# Reshaping a minibinder, side chain by side chain

Our target is an HTH LytTR-type domain-containing protein from Bacillales.

Target sequence: MRVLQNDGSSLDIQEEEILYFSSYKNAIFVHTKEGEFVLPTTLSDLWVAYKGKGFERLDRSNVVSLSNVDSYDAERKIVLFNQGEQFATVSESNEARLKKHLAGRKKDSSQEENKDSNNKQ

Starting binder: NELERLMEAAGFSEKNKELLLRKVDKAAEMLKKYGYEFADVYEYQFLLAALRIMYKNGQKAEEKDIEKLISAYKKEVEKLLSQ

Structure prediction before any mutation:
Amino acid sequence: MRVLQNDGSSLDIQEEEILYFSSYKNAIFVHTKEGEFVLPTTLSDLWVAYKGKGFERLDRSNVVSLSNVDSYDAERKIVLFNQGEQFATVSESNEARLKKHLAGRKKDSSQEENKDSNNKQ
Amino acid sequence: NELERLMEAAGFSEKNKELLLRKVDKAAEMLKKYGYEFADVYEYQFLLAALRIMYKNGQKAEEKDIEKLISAYKKEVEKLLSQ
């Protein structure tokens, strides 16, 4: 993904570097560990493009990469990234779905042993 | 927007959130007047950095914190304009 820096130069960022997208003053931003950059697009278009890649809308003004979430702060209703240095909001209506999704990502078919087995004696 | 939601999560009252944003918006308009095309981006980055510090330190969003943020941002704008 190509983004524009504050000095007008361009930067290429890789999809795995994307923590979340947000909106501010009719501008759309991509958030990475390196900083926040403006994108010439809409949040709706980003949602359509990323919803099948482990991204979720957790609040009206974001689209979040769930694989990059380090933890969830239920008191403040924010997800944390980058060792707690960055965060995105979670609306009340999305909290239960977020918690279910985070719990379920350990059940990914890639390498999870089935520790939820009820067939253990 | 996302920034406003983060301010609410940090304990900003609606009044204090509006006051901070209004004051930094005036400074961003001044930057635009002097040709700084990325003034809104700079504002967003500044406010996110400030919230990061407040969250990390466990600070509550009190009125004195709002005045400090406004003052700090105005100083940054003055530095940019004094070049």

Every structure and binding effect we discuss is predicted by computer rather than measured.

## 1. Val41→Ala

We begin in the binder's third helix, where Val41 rests against the target's Phe29 and Val38. Versus the starting design, the Val41→Ala variant is predicted to be the stronger binder. Alanine keeps the Phe29 contact, and the binder's Phe38 now reaches target Val38, so a smaller side chain may let its neighbours settle closer. This becomes the parent sequence for the next trial.

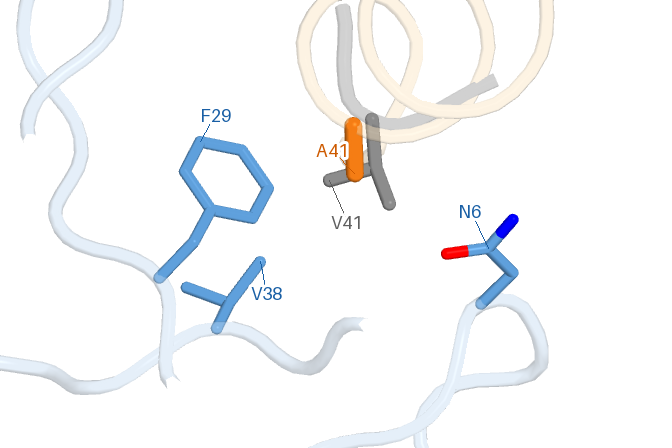
Val41→Ala is shown with the old side chain gray, the new one orange, and target Asn6, Phe29 and Val38 blue. In every panel, a dashed line is a polar contact in that particular model; the discussion ignores those that don't recur across predictions.

## 2. Arg52→Tyr

Further along that helix, Arg52 forms a salt bridge with target Glu36, hydrogen-bonds to the Glu85 backbone, and lies against Glu85 and Phe87. The Arg52→Tyr variant is expected to bind far less avidly than the parent sequence. No reliable binding arrangement emerges, plausibly because tyrosine offers this acidic patch no positive charge.

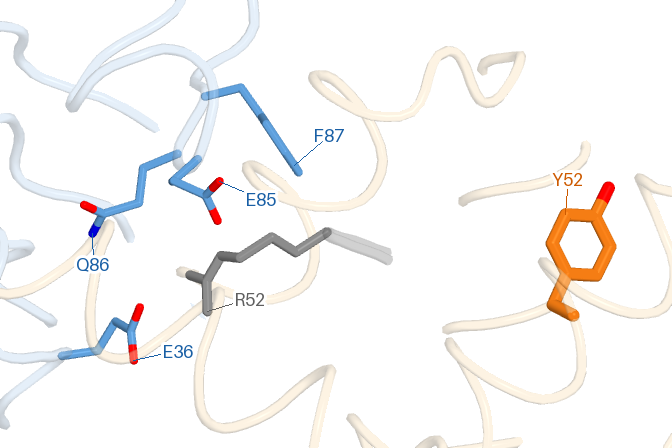
Arg52→Tyr is overlaid on the earlier pose, beside target Glu36, Glu85 and Phe87.

## 3. Asp25→Glu

In the binder's second helix, Asp25 pairs with target Lys25. Here, Asp25→Glu reduces predicted binding. The charge is unchanged, yet glutamate only grazes the lysine, which suggests that the extra carbon misplaces the carboxylate.

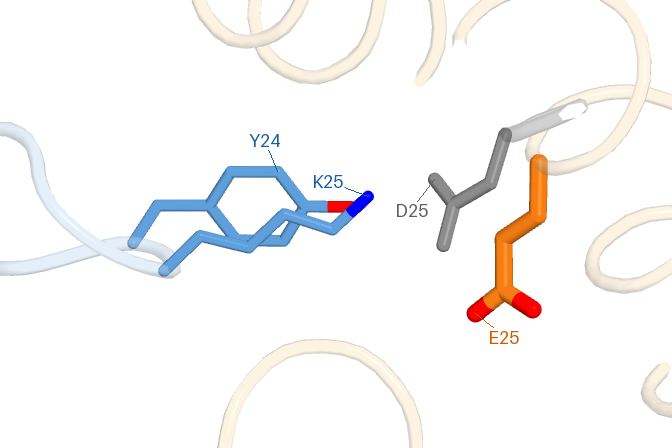
Asp25→Glu appears beside target Tyr24 and Lys25.

## 4. Leu6→Tyr and Glu43→Ile

Now we change two binder residues. Leu6, in the first helix, nestles against target Phe87, Ala88 and Thr89. Glu43, in the third, hydrogen-bonds to target Tyr24 and pairs with Lys25.

Think of this pair as a large downgrade to predicted binding. The binder shifts, Tyr6 finds no lasting partner, and Ile43 touches Tyr24 but loses both polar links. Added bulk, lost charge or both could be responsible.

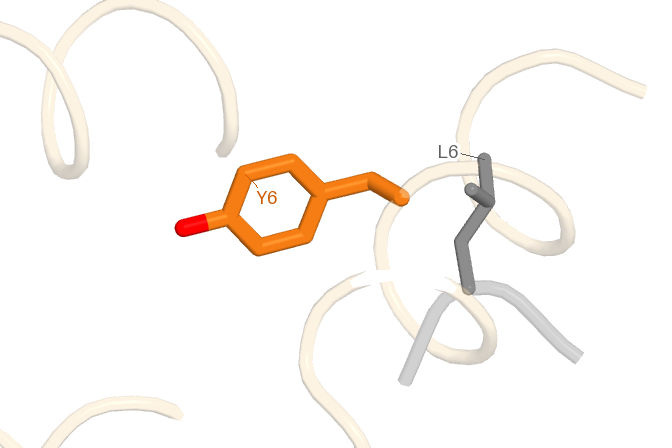
Leu6→Tyr is shown with the old binder overlaid on the new pose.

## 5. Asp40→Glu and Leu51→Met

Both positions lie in the binder's third helix: Asp40 forms a salt bridge with target Lys25, while Leu51 brushes Phe87. Versus the parent sequence, this variant is modelled as a roughly equal binder. Glu40 still touches Lys25 but trades the bridge for a hydrogen bond to the target's Asn26 backbone, perhaps an even exchange. Met51 stays peripheral, and we keep neither replacement.

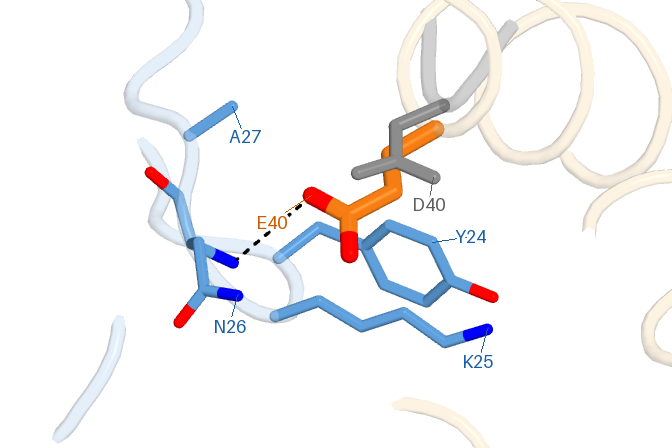
Asp40→Glu appears near target Lys25 and Asn26.

## 6. Arg5→Glu and Asp25→Ser

The binder's Arg5, in the first helix, pairs with target Asp59 and leans on Thr89, while Asp25 pairs with target Lys25. With both replaced, the variant is expected to bind far less avidly. Glu5 puts a negative charge beside Asp59, and Ser25 hardly reaches Lys25. Repulsion and the lost bridges probably contribute, though we cannot separate them.

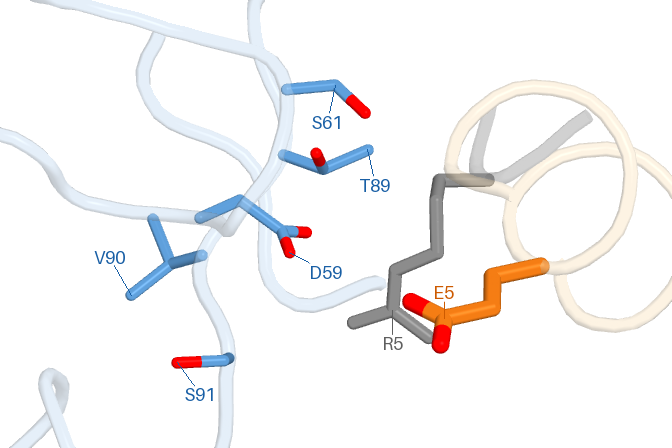
Arg5→Glu is drawn with target Asp59 and Thr89.

## 7. Ala9→Lys and Phe38→Trp

Ala9, in the binder's first helix, touches target Arg76. Phe38, in a binder loop, covers target Leu4, Asn6, Gly8 and Val38. Enlarging both reduces computed binding.

Yet Lys9 adds hydrogen bonds to the target backbone at Lys77 and Val90, and Trp38 does so at Asn6. The binder's Arg52 loses its bond to Glu85, but the contacts do not clearly explain the result.

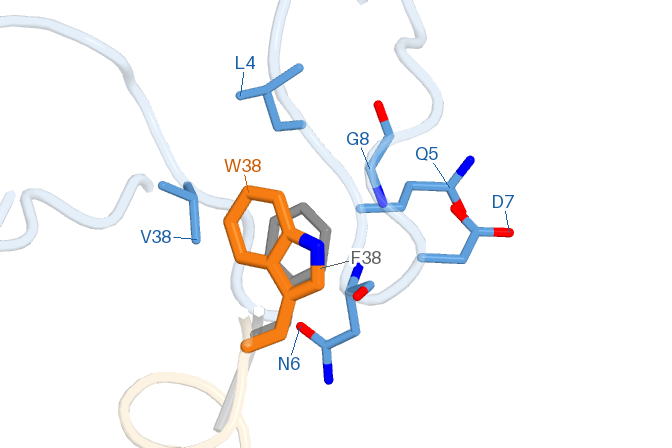
Phe38→Trp is shown among target Leu4, Asn6, Gly8 and Val38.

## 8. Arg52→His

Back to the binder's Arg52 and its target partners Glu36, Glu85 and Phe87. Think of histidine here as a steep downgrade to modelled binding. The complex cannot be placed with confidence. Histidine is shorter and mostly neutral, so it presumably lacks the reach and charge that arginine supplies.

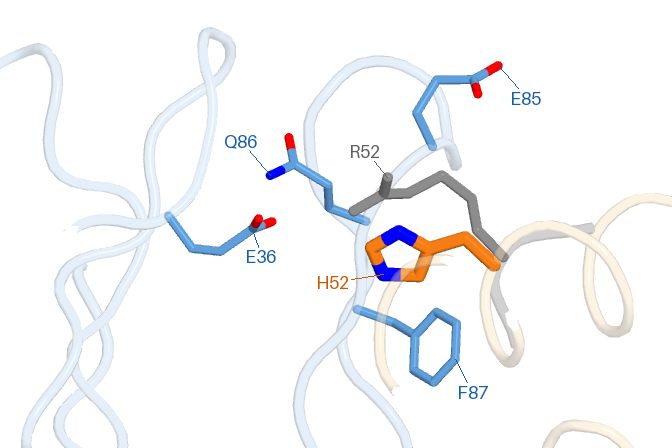
Arg52→His appears with target Glu36, Glu85 and Phe87.

## 9. Tyr44→Val

Tyr44, in the binder's third helix, sits against target Tyr24, Phe29 and His31, and hydrogen-bonds to Ser22 and His31. Versus the parent sequence, the valine variant is predicted to be much the weaker binder. Its placement is uncertain, probably because valine can neither fill this aromatic site nor supply a hydroxyl.

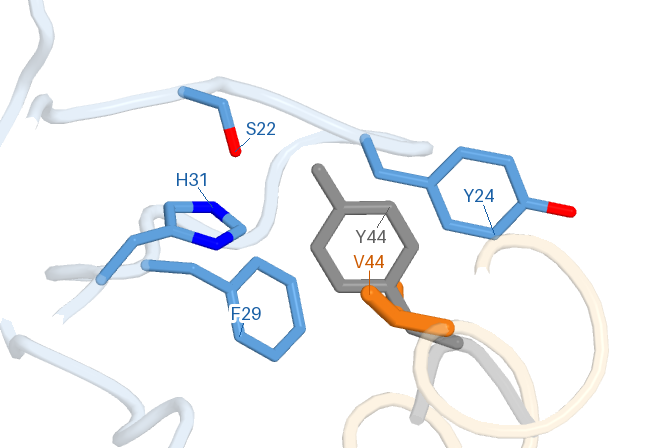
Tyr44→Val is drawn with target Ser22, Tyr24, Phe29 and His31.

## 10. Glu2→Leu

Glu2 opens the binder's first helix, touching target Ser22 and hydrogen-bonding with Ser61, Asn62 and Thr89. The leucine variant is expected to bind far less avidly than the parent sequence. We get no dependable pose, and a greasy side chain seems poorly suited to such polar surroundings.

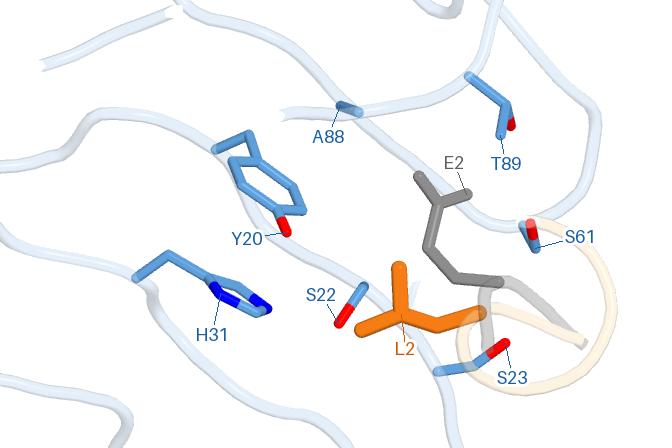
Glu2→Leu is overlaid on the earlier pose, near target Ser22, Ser61 and Thr89.

## 11. Leu3→Ile and Arg5→Lys

In the same binder helix, Leu3 touches target Tyr24, and Arg5 engages Asp59 and Thr89. Together, these replacements boost predicted binding. Both new residues keep the old contacts, including the salt bridge, while the binder's Glu2 loses links to target Ser22 and Ser61. The contacts leave the gain unexplained, and neither replacement can claim it alone. Both join Ala41 in the parent sequence.

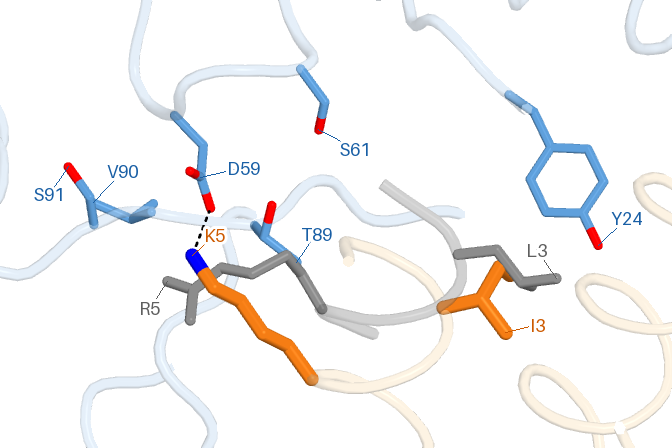
Leu3→Ile and Arg5→Lys appear with target Tyr24, Asp59 and Thr89.

## 12. Asn1→Gln and Ala41→Gly

Asn1, at the binder's tip, has no stable partner, and Ala41 touches target Phe29. Think of this pair as a downgrade to computed binding. Gln1 only skims target Arg60, and Gly41 scarcely meets Asn6 and Phe29. Glycine may remove useful packing or loosen the helix, although it is not tested alone.

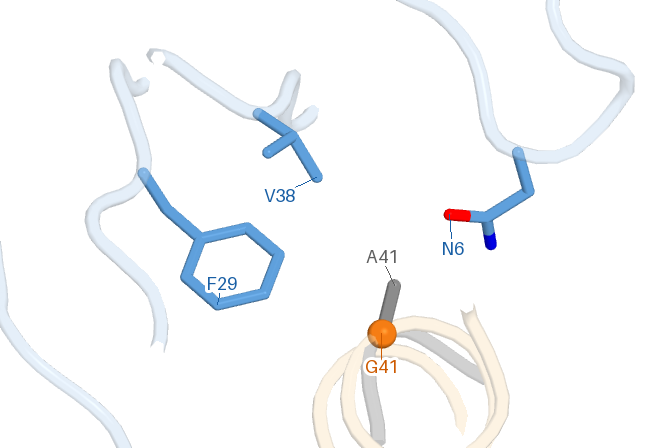
Ala41→Gly is shown beside target Asn6, Phe29 and Val38.

## 13. Phe38→Met and Gln45→Asn

The binder's Phe38 now covers target Asn6, Gly8 and Val38. Gln45, in the third helix, hydrogen-bonds to target Asn6 and the Glu36 backbone. Versus the parent sequence, this variant is modelled as the weaker binder. Met38 loses Gly8, Asn45 loses Glu36, and the binder's Arg52 lets go of target Glu85. A missing ring and a shorter amide could each loosen the fit.

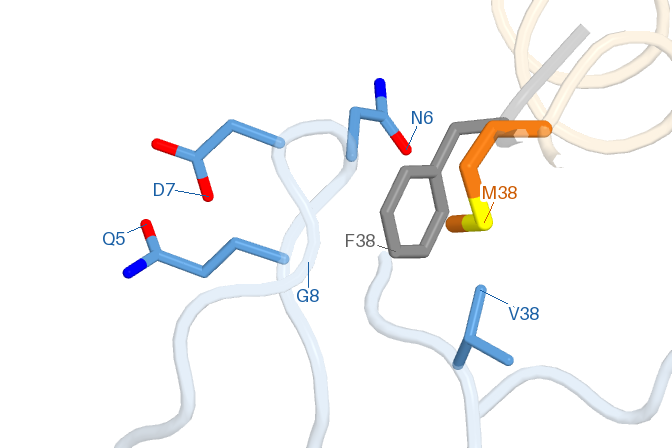
Phe38→Met is drawn with target Asn6, Gly8 and Val38.

## 14. Asp40→Phe and Tyr44→Arg

Recall that the binder's Asp40 pairs with target Lys25, and Tyr44 occupies the site around target Tyr24, Phe29 and His31. This variant is expected to bind far less avidly, and no trustworthy complex emerges. Losing Tyr44 could suffice, as valine suggested, but phenylalanine also removes a charge partner for Lys25.

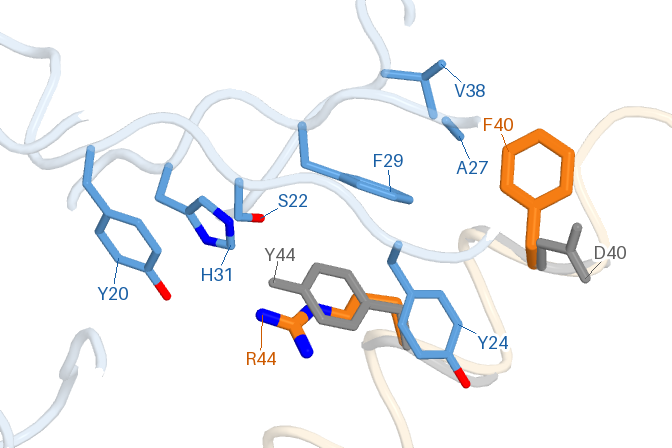
Tyr44→Arg and Asp40→Phe appear with target Tyr24, Phe29 and His31.

## 15. Tyr36→Met and Arg52→Tyr

Tyr36, in a binder loop, makes no consistent target contact, whereas Arg52 holds target Glu36, Glu85 and Phe87. These replacements sharply reduce predicted binding. Tyr52 keeps only Phe87, and the binder's Ile3 and Lys5 lose their partners. Since Arg52→Tyr fared badly alone, it is the likelier cause.

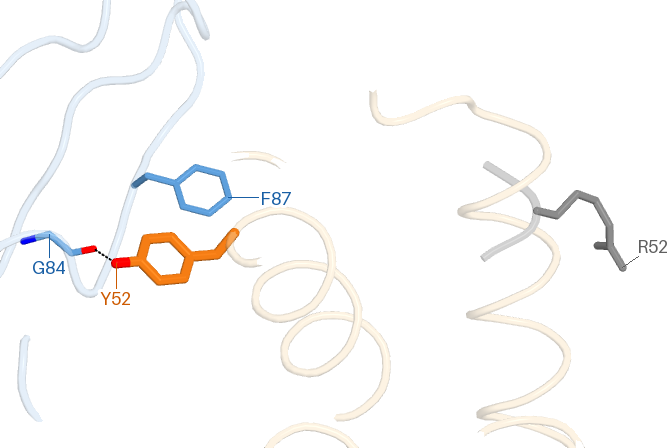
Arg52→Tyr is shown near target Gly84 and Phe87, with the old binder overlaid on the new pose.

## 16. Gly58→Glu

Gly58 sits in the loop after the binder's third helix, without a regular target partner. Think of glutamate here as a major downgrade to modelled binding. It merely brushes target Arg76, while the binder's Ile3 and Lys5 disengage and its Lys74 approaches the like-charged target Lys25. Perhaps glycine permits a turn that keeps the helices aligned.

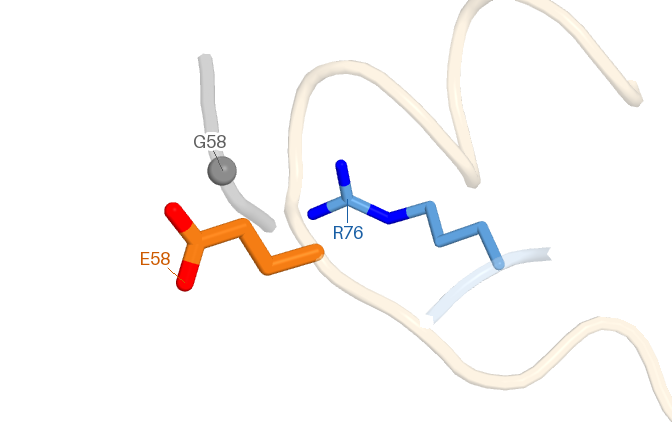
Gly58→Glu appears beside target Arg76.

## 17. Lys5→Ser and Phe38→Leu

The binder's Lys5 engages target Asp59 and Thr89, and its Phe38 covers target Asn6, Gly8 and Val38. Versus the parent sequence, this variant is predicted to be a far weaker binder. Ser5 retains only Thr89, Leu38 retains only Asn6, and the binder's Asp40 loses its bridge to target Lys25. The cost may well be shared between lost charge pairing and thinner packing.

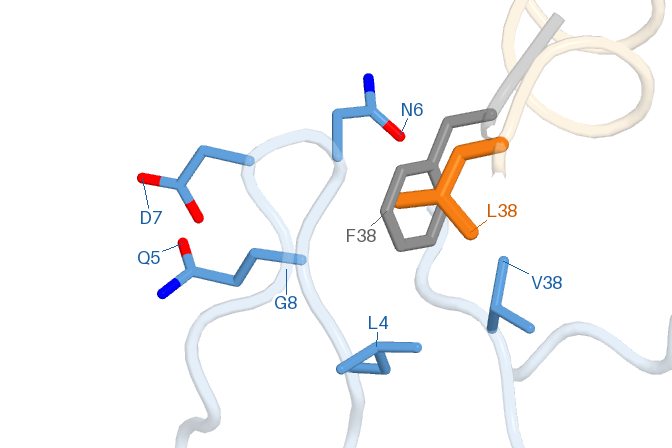
Phe38→Leu is drawn with target Asn6, Gly8 and Val38.

## 18. Glu2→Lys and Asp40→Ser

By now the binder's Glu2 only grazes the target around Ser22, Ser61 and Thr89, while Asp40 still pairs with target Lys25. This variant is expected to bind far less avidly than the parent sequence, and its pose is unresolved. Reversing one charge and removing another may upset the electrostatic match, but we cannot say which matters more.

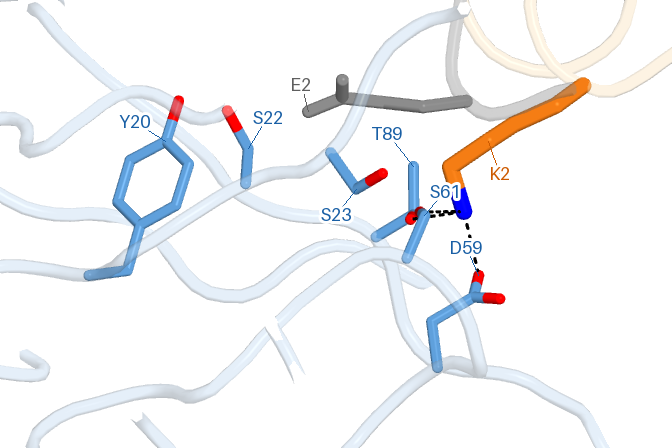
Glu2→Lys is shown near target Ser22, Asp59, Ser61 and Thr89.

## What this target wants

Our best design carries Val41→Ala, Leu3→Ile and Arg5→Lys. It is predicted to bind far better than the start, with a confidently modelled interface.

Final binder: NEIEKLMEAAGFSEKNKELLLRKVDKAAEMLKKYGYEFADAYEYQFLLAALRIMYKNGQKAEEKDIEKLISAYKKEVEKLLSQ

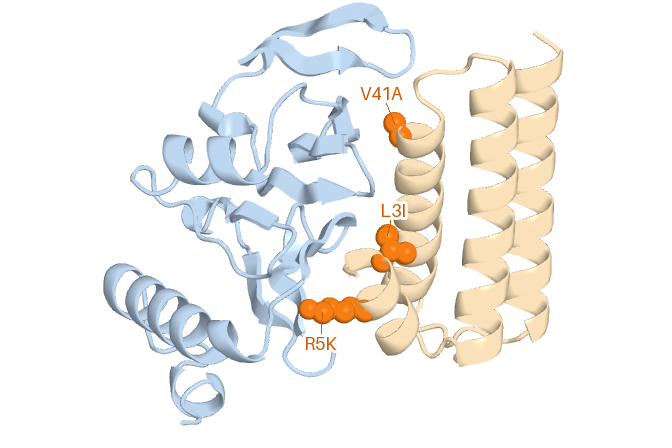
The final complex shows the target in pale blue, the binder in pale orange, and the changed side chains as orange spheres.

So what do the predictions favor? On the binder's third helix, they favor Tyr44, bringing a ring and a hydroxyl to the target's aromatic site, and Arg52, bringing a long positive side chain to target Glu36 and Glu85. Binder position 41 seems to want something small, with alanine preferred to valine.

Around that core, they favor matching charges: a positive residue at binder position 5 for target Asp59, and acids at 25, 40 and 43 for target Lys25, with aspartate preferred at 25. They also favor keeping the binder's Leu6 and Phe38 for packing and Gln45 for hydrogen bonding, although much of this evidence comes from paired replacements.

The predictions argue against stripping those charges, putting leucine at binder position 2, or trading the loop's Gly58 for glutamate. Extra contacts alone do not promise better predicted binding, and a residue that makes none can still matter.